Our target is CheW, an adaptor protein in bacterial chemotaxis signalling. The site is a stretch of loops and neighbouring strands, largely nonpolar, with some charged side chains and exposed backbone. Every structure and binding effect here is computed, and none has been measured.

The target's sequence is MEGEMSELIVFTLKGEKFGIEIEKVREISEMVDVTRVPLAPPYVEGITNLRGEIVPIISLRKRFELGEVEGGEVILIEEKGKPVGFVVDKILGIVKVPKEKIKKVPRMMESVIETKYLKGVAQADKEKYIILDTEKIL

The starting minibinder is QNIFERLYELMIEEAKKRGELNEEVEKQIYSFLEFFFEIYESHNGDFPDEEMEREFDKEIPAMIEAIIKNR

Here is the predicted structure of the unmutated complex.
């Protein structure tokens, strides 16, 4: 038997593959209409009403300064008991990775985004998934 | 009175004017402002209170409309 497994929701940003631990994810959806919030950082697209809950919508492309695209898909997470939506380029699905295949981020690693936002790197099935630390993104 | 409380009162006033204030709307306004200021503080926001209040006042109708939309 293999050791413990980790499940990730995997998605793309500018062609690179990322993951978020499935335990953080409430749901996924298509892009939503948002209402602008004044004076918020540029990566805050706005707020939306999801079934009576006000949810801030954050562009991960803008958060990581990866340029803009039109459209995208939304990963709704829960952080500190509160919902937040992340706009990503495309959601690829769920990937199961043995925990021993998840390596810590080296301090000196070159990456498309700053390593302080990363939890680790999963190497599985000839693919690499960069795991985000959602607490650090907000 | 701090800026959080001032913005909260402005948003509450708008919901009242629309006849849509209730406990759930109050909770959503408060939760939104908690999130906004958490991001604002972590991003080293530096707007004077009066400027922040003016900018929010312009957008409060749209934000309250979003909050009450499916009530």
């Amino acid at each position: 038997m293999e050791g413990e497994m980790s499940e990730l929701i995997v998605f793309t940003l500018k062609g690179e593959k990322f993951g978020i631990e499935i335990e953080k994810v409430r749901e996924i959806s298509e892009m939503v209409d948002v209402t602008r919030v004044p004076l918020a950082p540029p990566y805050v697209e706005g707020i939306t009403n999801l079934r009576g809950e006000i949810v801030p919508i954050i562009s991960l492309r803008k958060r990581f300064e990866l340029g803009e695209v039109e459209g995208g898909e939304v990963i709704l997470i829960e952080e500190k008991g509160k919902p937040v939506g992340f706009v990503v380029d495309k959601i690829l699905g769920i990937v199961k990775v043995p925990k021993e295949k998840i390596k810590k981020v080296p301090r000196m690693m070159e990456s498309v985004i700053e390593t302080k936002y990363l939890k680790g790197v999963a190497q599985a099935d000839k693919e690499k998934y960069i795991i985000l630390d959602t607490e650090k993104i907000l | 009175q701090n800026i959080f409380e001032r913005l909260y009162e402005l948003m509450i006033e708008e919901a009242k004017k629309r006849g849509e204030l209730n406990e759930e709307v109050e909770k959503q306004i408060y939760s939104f402002l908690e999130f906004f200021f958490e991001i604002y503080e972590s991003h080293n926001g530096d707007f004077p209170d009066e400027e922040m209040e003016r900018e929010f006042d312009k957008e409060i109708p749209a934000m309250i409309e979003a909050i009450i939309k499916n009530r």

The binder meets the target mainly through its second and third helices. Mutations are always in the binder, and each round is compared with the best design so far, the template.

We begin with glutamine 28 to asparagine and isoleucine 39 to valine in helix 2, phenylalanine 47 to glutamate in the following loop, and methionine 63 to leucine in helix 3. The predicted classification is affinity-enhancing. Asn28 keeps the backbone hydrogen bond to target Ile54 and adds one to Gly52, while Val39 still touches target Pro41. Positions 47 and 63 lose packing, so the new bond may help, though nothing isolates it. This becomes the template.

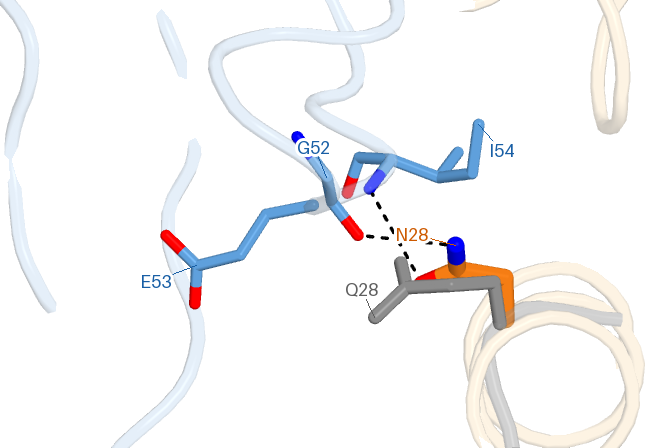
Glutamine 28 to asparagine near target Gly52, Glu53 and Ile54, with the old side chain gray, the new one orange and the target blue. Only one of the repeated predictions is pictured each time, with dashes for its possible hydrogen bonds; only those that persist from model to model count as bonds in the text.

Next come phenylalanine 32 to tyrosine, valine 39 to phenylalanine, serine 42 to tryptophan and phenylalanine 56 to aspartate. Predicted affinity decreases sharply. Tyr32 keeps its partners, Phe39 moves from target Pro41 to Val44, and Trp42 reaches target Leu138. But Asp56, in helix 3, only grazes target Leu39, where the ring used to rest. A charge beside that nonpolar loop is plausibly costly.

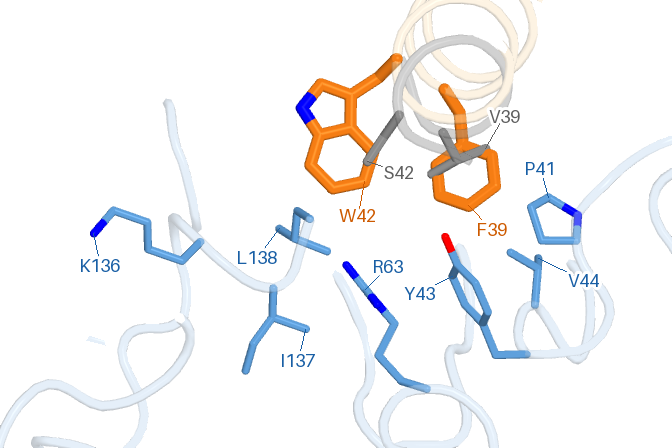
Valine 39 to phenylalanine and serine 42 to tryptophan, near target Pro41, Val44 and Leu138.

Swapping in glutamate 34 to tyrosine, phenylalanine 35 to tyrosine, glutamate 55 to valine and leucine 63 to aspartate is expected to leave a far weaker binder. The variant cannot be placed reliably, so its contacts are unknown. In the template's helix 2, Glu34 forms a salt bridge with target Lys82, and Phe35 sits against target Val44, Pro56 and Ile58. Disturbing either could matter.

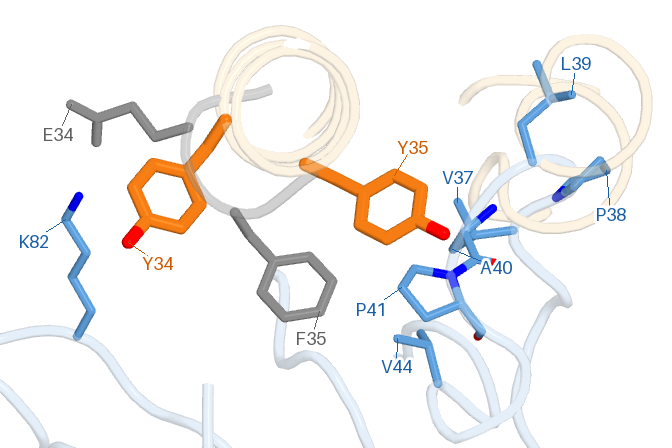
Phenylalanine 35 to tyrosine and glutamate 34 to tyrosine, overlaid on the template's pose near target Val44 and Lys82.

With phenylalanine 36 to tyrosine and serine 42 to leucine, both in helix 2, the binder is predicted to underperform the template. Tyr36 keeps the ring's contacts with target Val37, Leu39 and Ala40 and bonds to the Pro38 backbone, while Leu42 meets target Leu138. Yet Asn28 loses its bond to target Ile54, and Phe56 leaves target Leu39, perhaps outweighing those gains.

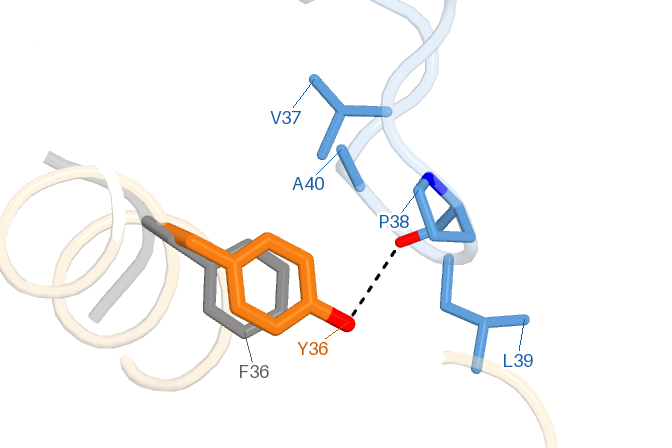
Phenylalanine 36 to tyrosine beside target Val37, Pro38, Leu39 and Ala40.

Now take asparagine 28 to methionine and lysine 69 to arginine. The modelled interaction suffers. Met28 still touches target Ile54, but lacks the amide that bonded to the backbone there and at Gly52. Position 69, in the binder's tail, had little contact to lose, so the missing hydrogen bonds are the likelier cause.

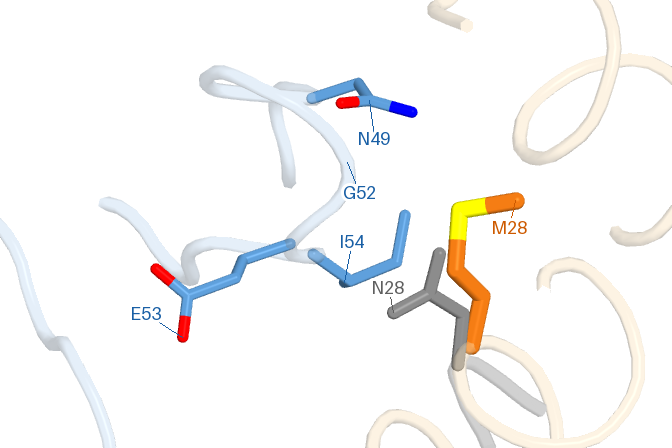
Asparagine 28 to methionine beside target Gly52 and Ile54.

Phenylalanine 32 to isoleucine, with phenylalanine 36 to tyrosine, renders the binder much less potent in the prediction. Ile32 keeps target Ile47 but trades Val37 for Ile54, and Tyr36 retains only Val37. These positions lie a turn apart on helix 2, and their rings probably work together to cover this hydrophobic patch.

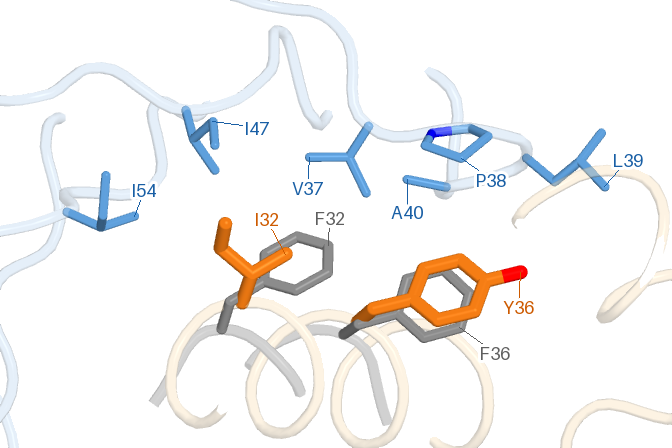
Phenylalanine 36 to tyrosine and phenylalanine 32 to isoleucine, near target Val37, Leu39 and Ile47.

Our next mutant carries phenylalanine 32 to methionine, serine 42 to threonine, phenylalanine 56 to histidine and glutamate 59 to asparagine. Its predicted classification is strongly affinity-reducing. Met32 also abandons target Val37 for Ile54. Thr42 and His56 hold no lasting contact, while Asn59 stays on target Pro38. The tail gains hydrogen bonds, which apparently cannot make up for the lost hydrophobic packing.

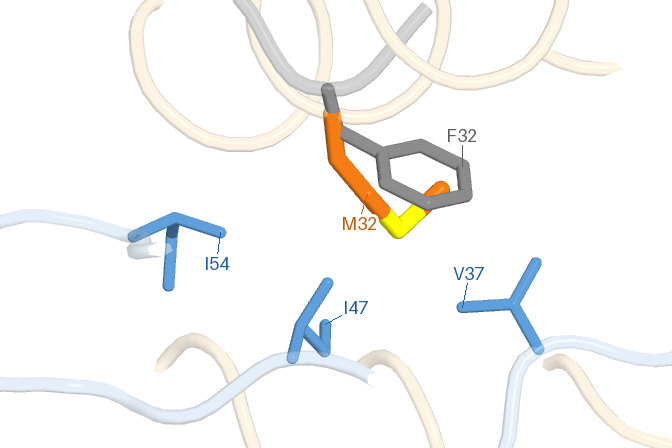
Phenylalanine 32 to methionine among target Val37, Ile47 and Ile54.

Following glutamate 24 to tyrosine in helix 2 and alanine 66 to valine in helix 3, computed affinity decreases. Tyr24 gives up the glutamate's contact with target Gly52. Val66 adds target Ile47 to its existing partner Thr35, but Phe56 slips off target Leu39. The branched side chain may alter how helix 3 sits.

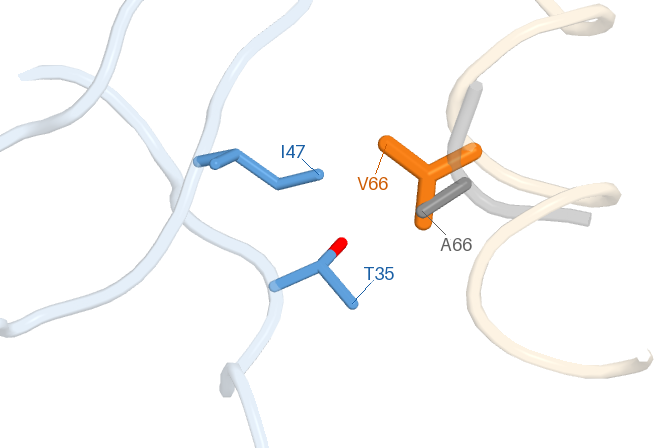
Alanine 66 to valine beside target Thr35 and Ile47.

Bringing in glutamate 24 to asparagine and isoleucine 67 to tyrosine is predicted to leave a much weaker binder. Asn24 loses target Gly52. Tyr67, at the end of helix 3, still meets target Ile54, but its backbone no longer bonds to target Asn49. The ring may be too bulky to allow that close approach.

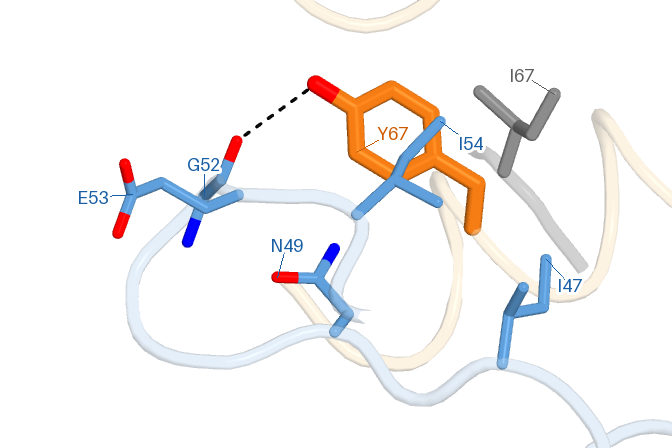
Isoleucine 67 to tyrosine near target Ile47, Asn49 and Ile54.

With histidine 43 to methionine in helix 2 and glutamate 55 to tryptophan in helix 3, the binder is expected to fall far short of the template. Met43 adds target Pro42 to Pro41, and Trp55 stays on target Leu39, which Phe56 loses. These contacts do not explain so large a drop.

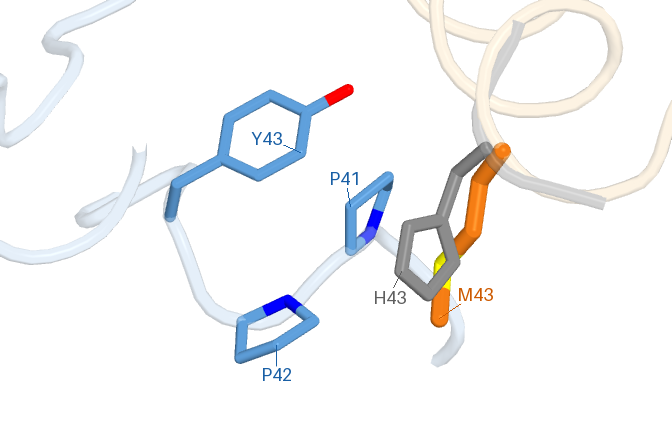
Histidine 43 to methionine beside target Pro41, Pro42 and Tyr43.

Then we have phenylalanine 37 to valine in helix 2 and glutamate 47 to leucine in the loop. The predicted interaction benefits. Neither position holds a steady target contact before or after. Elsewhere, Val39 gains target Tyr43, while several contacts go, including Asn28's bond to target Ile54. The effect may be indirect, through the binder's own packing. This is our new template.

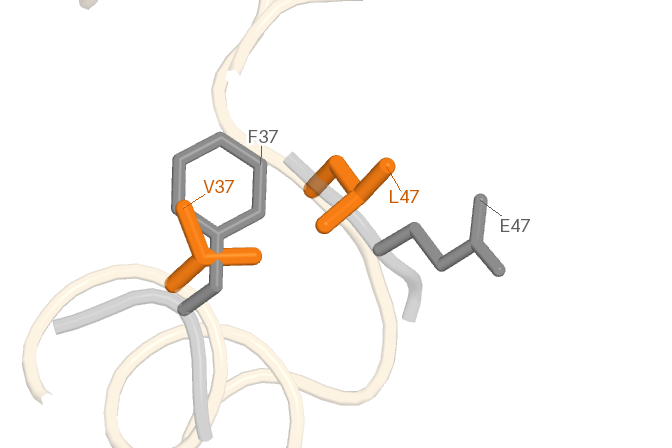
Phenylalanine 37 to valine and glutamate 47 to leucine, with no target residue near enough to draw.

Together, asparagine 28 to threonine, phenylalanine 35 to methionine, methionine 52 to phenylalanine and isoleucine 68 to tyrosine render the binder far less potent in the model. Thr28 loses the bond to target Gly52, and Met35 keeps target Pro56 but loses Val44 and Ile58. Phe52 settles on target Leu39, while Tyr68 has no steady partner. The pose shifts and Ile67's bond to target Asn49 breaks, suggesting the binder has lost its anchoring.

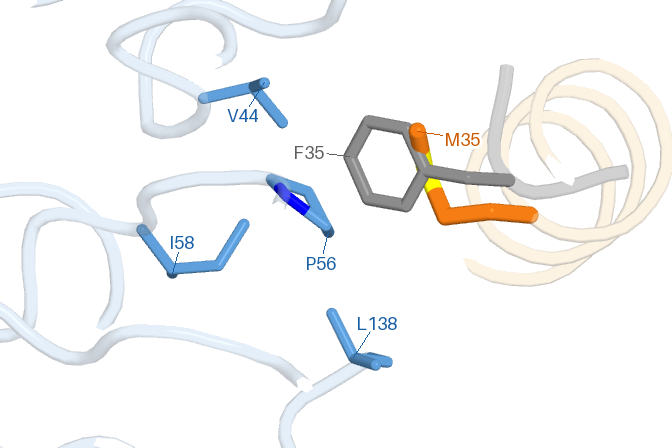
Phenylalanine 35 to methionine near target Val44, Pro56 and Ile58.

Consider phenylalanine 56 to methionine with alanine 66 to valine, both in helix 3. The computed classification is affinity-reducing. Met56 stays on target Pro38, and Val66 adds contacts with target Ile47 and Thr48, plus a backbone bond to Asn49. Again valine touches more in a design that fares worse, hinting at crowding, although losing the ring could also be responsible.

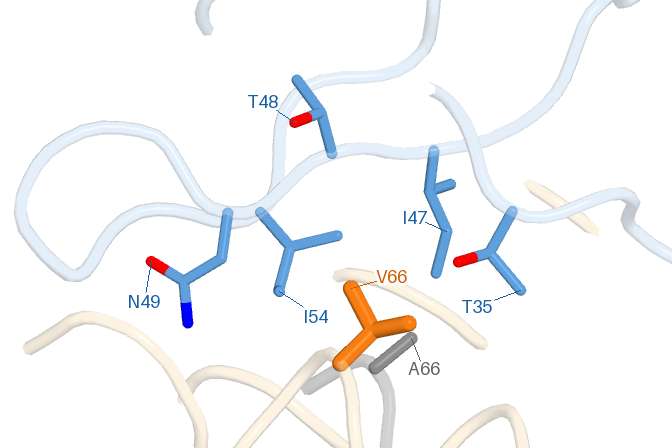
Alanine 66 to valine near target Thr35, Ile47, Thr48 and Asn49.

After histidine 43 to asparagine, leucine 47 to glutamine, phenylalanine 56 to methionine and glutamate 59 to aspartate, predicted affinity decreases. Asn43 keeps target Pro41 and bonds to Tyr43, which Val39 stops touching. Gln47 stays clear of the target, and Met56 and Asp59 remain on target Pro38, with Met56 adding Leu39. The contacts offer no clear cause, though Met56 is shared with the previous round.

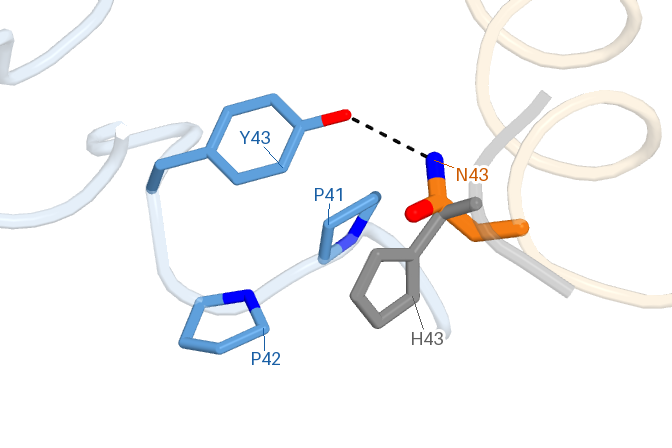
Histidine 43 to asparagine beside target Pro41 and Tyr43.

Swapping in leucine 10 to methionine and arginine 71 to asparagine should, by prediction, leave a roughly equal binder. Position 10, in helix 1, stays off the interface. Asn71 turns a glancing contact with target Asn49 into hydrogen bonds with it and Thr48. Bonds at a mobile, exposed chain end may be worth little. We keep the template.

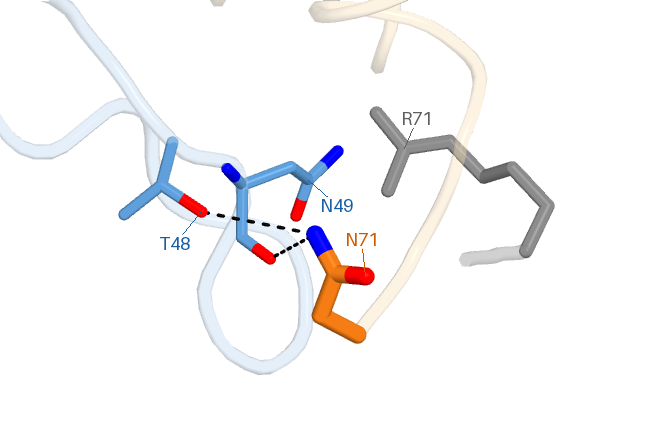
Arginine 71 to asparagine near target Thr48 and Asn49, with the template overlaid on the new pose.

Carrying glutamate 24 to proline, phenylalanine 36 to leucine, tyrosine 40 to glutamine and arginine 71 to lysine, the binder is expected to trail the template. Pro24 holds no contact, and Leu36 trades target Val37 and Leu39 for Ala40. Gln40 replaces ring packing on target Leu39 with a bond to its backbone, while Lys71 bonds to target Asp33 and Asn49. Polar gains again seem a poor exchange for aromatic packing.

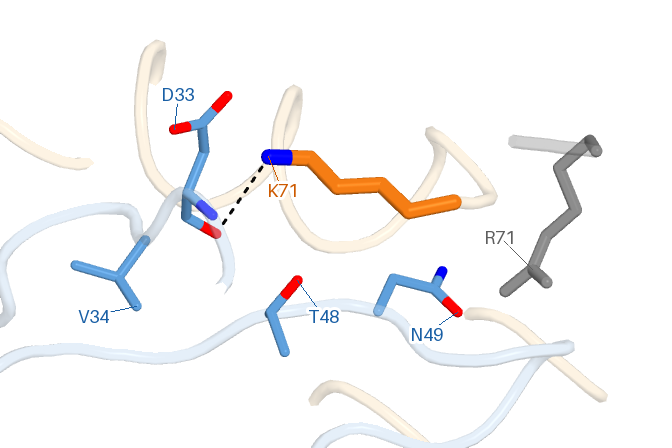
Arginine 71 to lysine near target Asp33 and Asn49, with the template overlaid on the new pose.

With glutamate 59 to aspartate and lysine 69 to glutamate, the modelled interaction is essentially unaffected. Asp59 keeps target Pro38 and forms a salt bridge with Arg36, and Glu69's backbone bonds to target Asn49. Phe35, however, loses target Ile58, so gains and losses may cancel. The template stands.

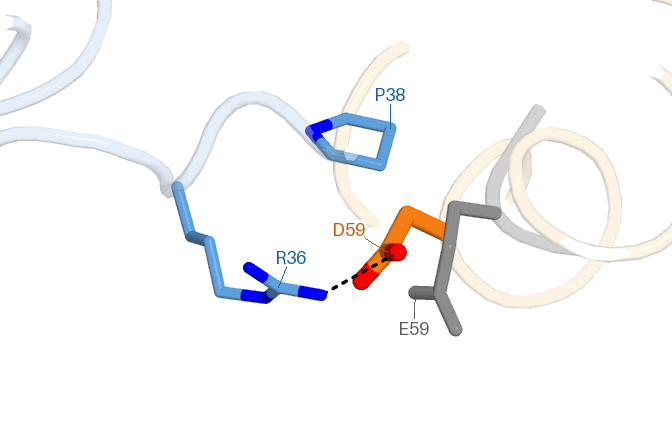
Glutamate 59 to aspartate beside target Arg36 and Pro38.

The best design overall comes from round eleven, carrying Asn28, Val37, Val39, Leu47 and Leu63. It is predicted to outbind the starting design, with a confidently modelled interface.

Its sequence is QNIFERLYELMIEEAKKRGELNEEVEKNIYSFLEFFVEVYESHNGDLPDEEMEREFDKEIPALIEAIIKNR

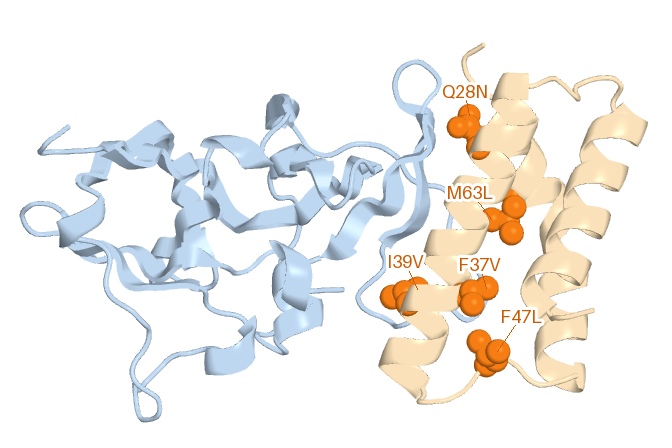
The final complex, with the target pale blue, the binder pale orange and the side chains changed from the start as orange spheres.

So what does CheW want? Remembering that these mutations always came in groups, the predictions favor a hydrophobic face rich in phenylalanine: binder Phe32 on target Val37 and Ile47, Phe35 on Val44, Pro56 and Ile58, Phe36 on Val37 and Leu39, and Phe56 on Pro38. Binder Tyr40 adds a ring against target Leu39, and compact Val39 and His43 meet target Pro41.

Around that face, they favor a short amide at binder position 28 for the target's Gly52 backbone, and an acid at 34 for target Lys82. Along helix 3, they favor either acid at 59, nonpolar leucine at 63, small alanine at 66, and isoleucine at 67, whose backbone bonds to target Asn49.

They argue against replacing those phenylalanines, even with tyrosine, putting charge at 56 or 63, or adding bulk at 66 and 67. Extra hydrogen bonds from the tail bring no evident predicted gain, whereas positions away from the interface, such as 37 and 47, deserve a look.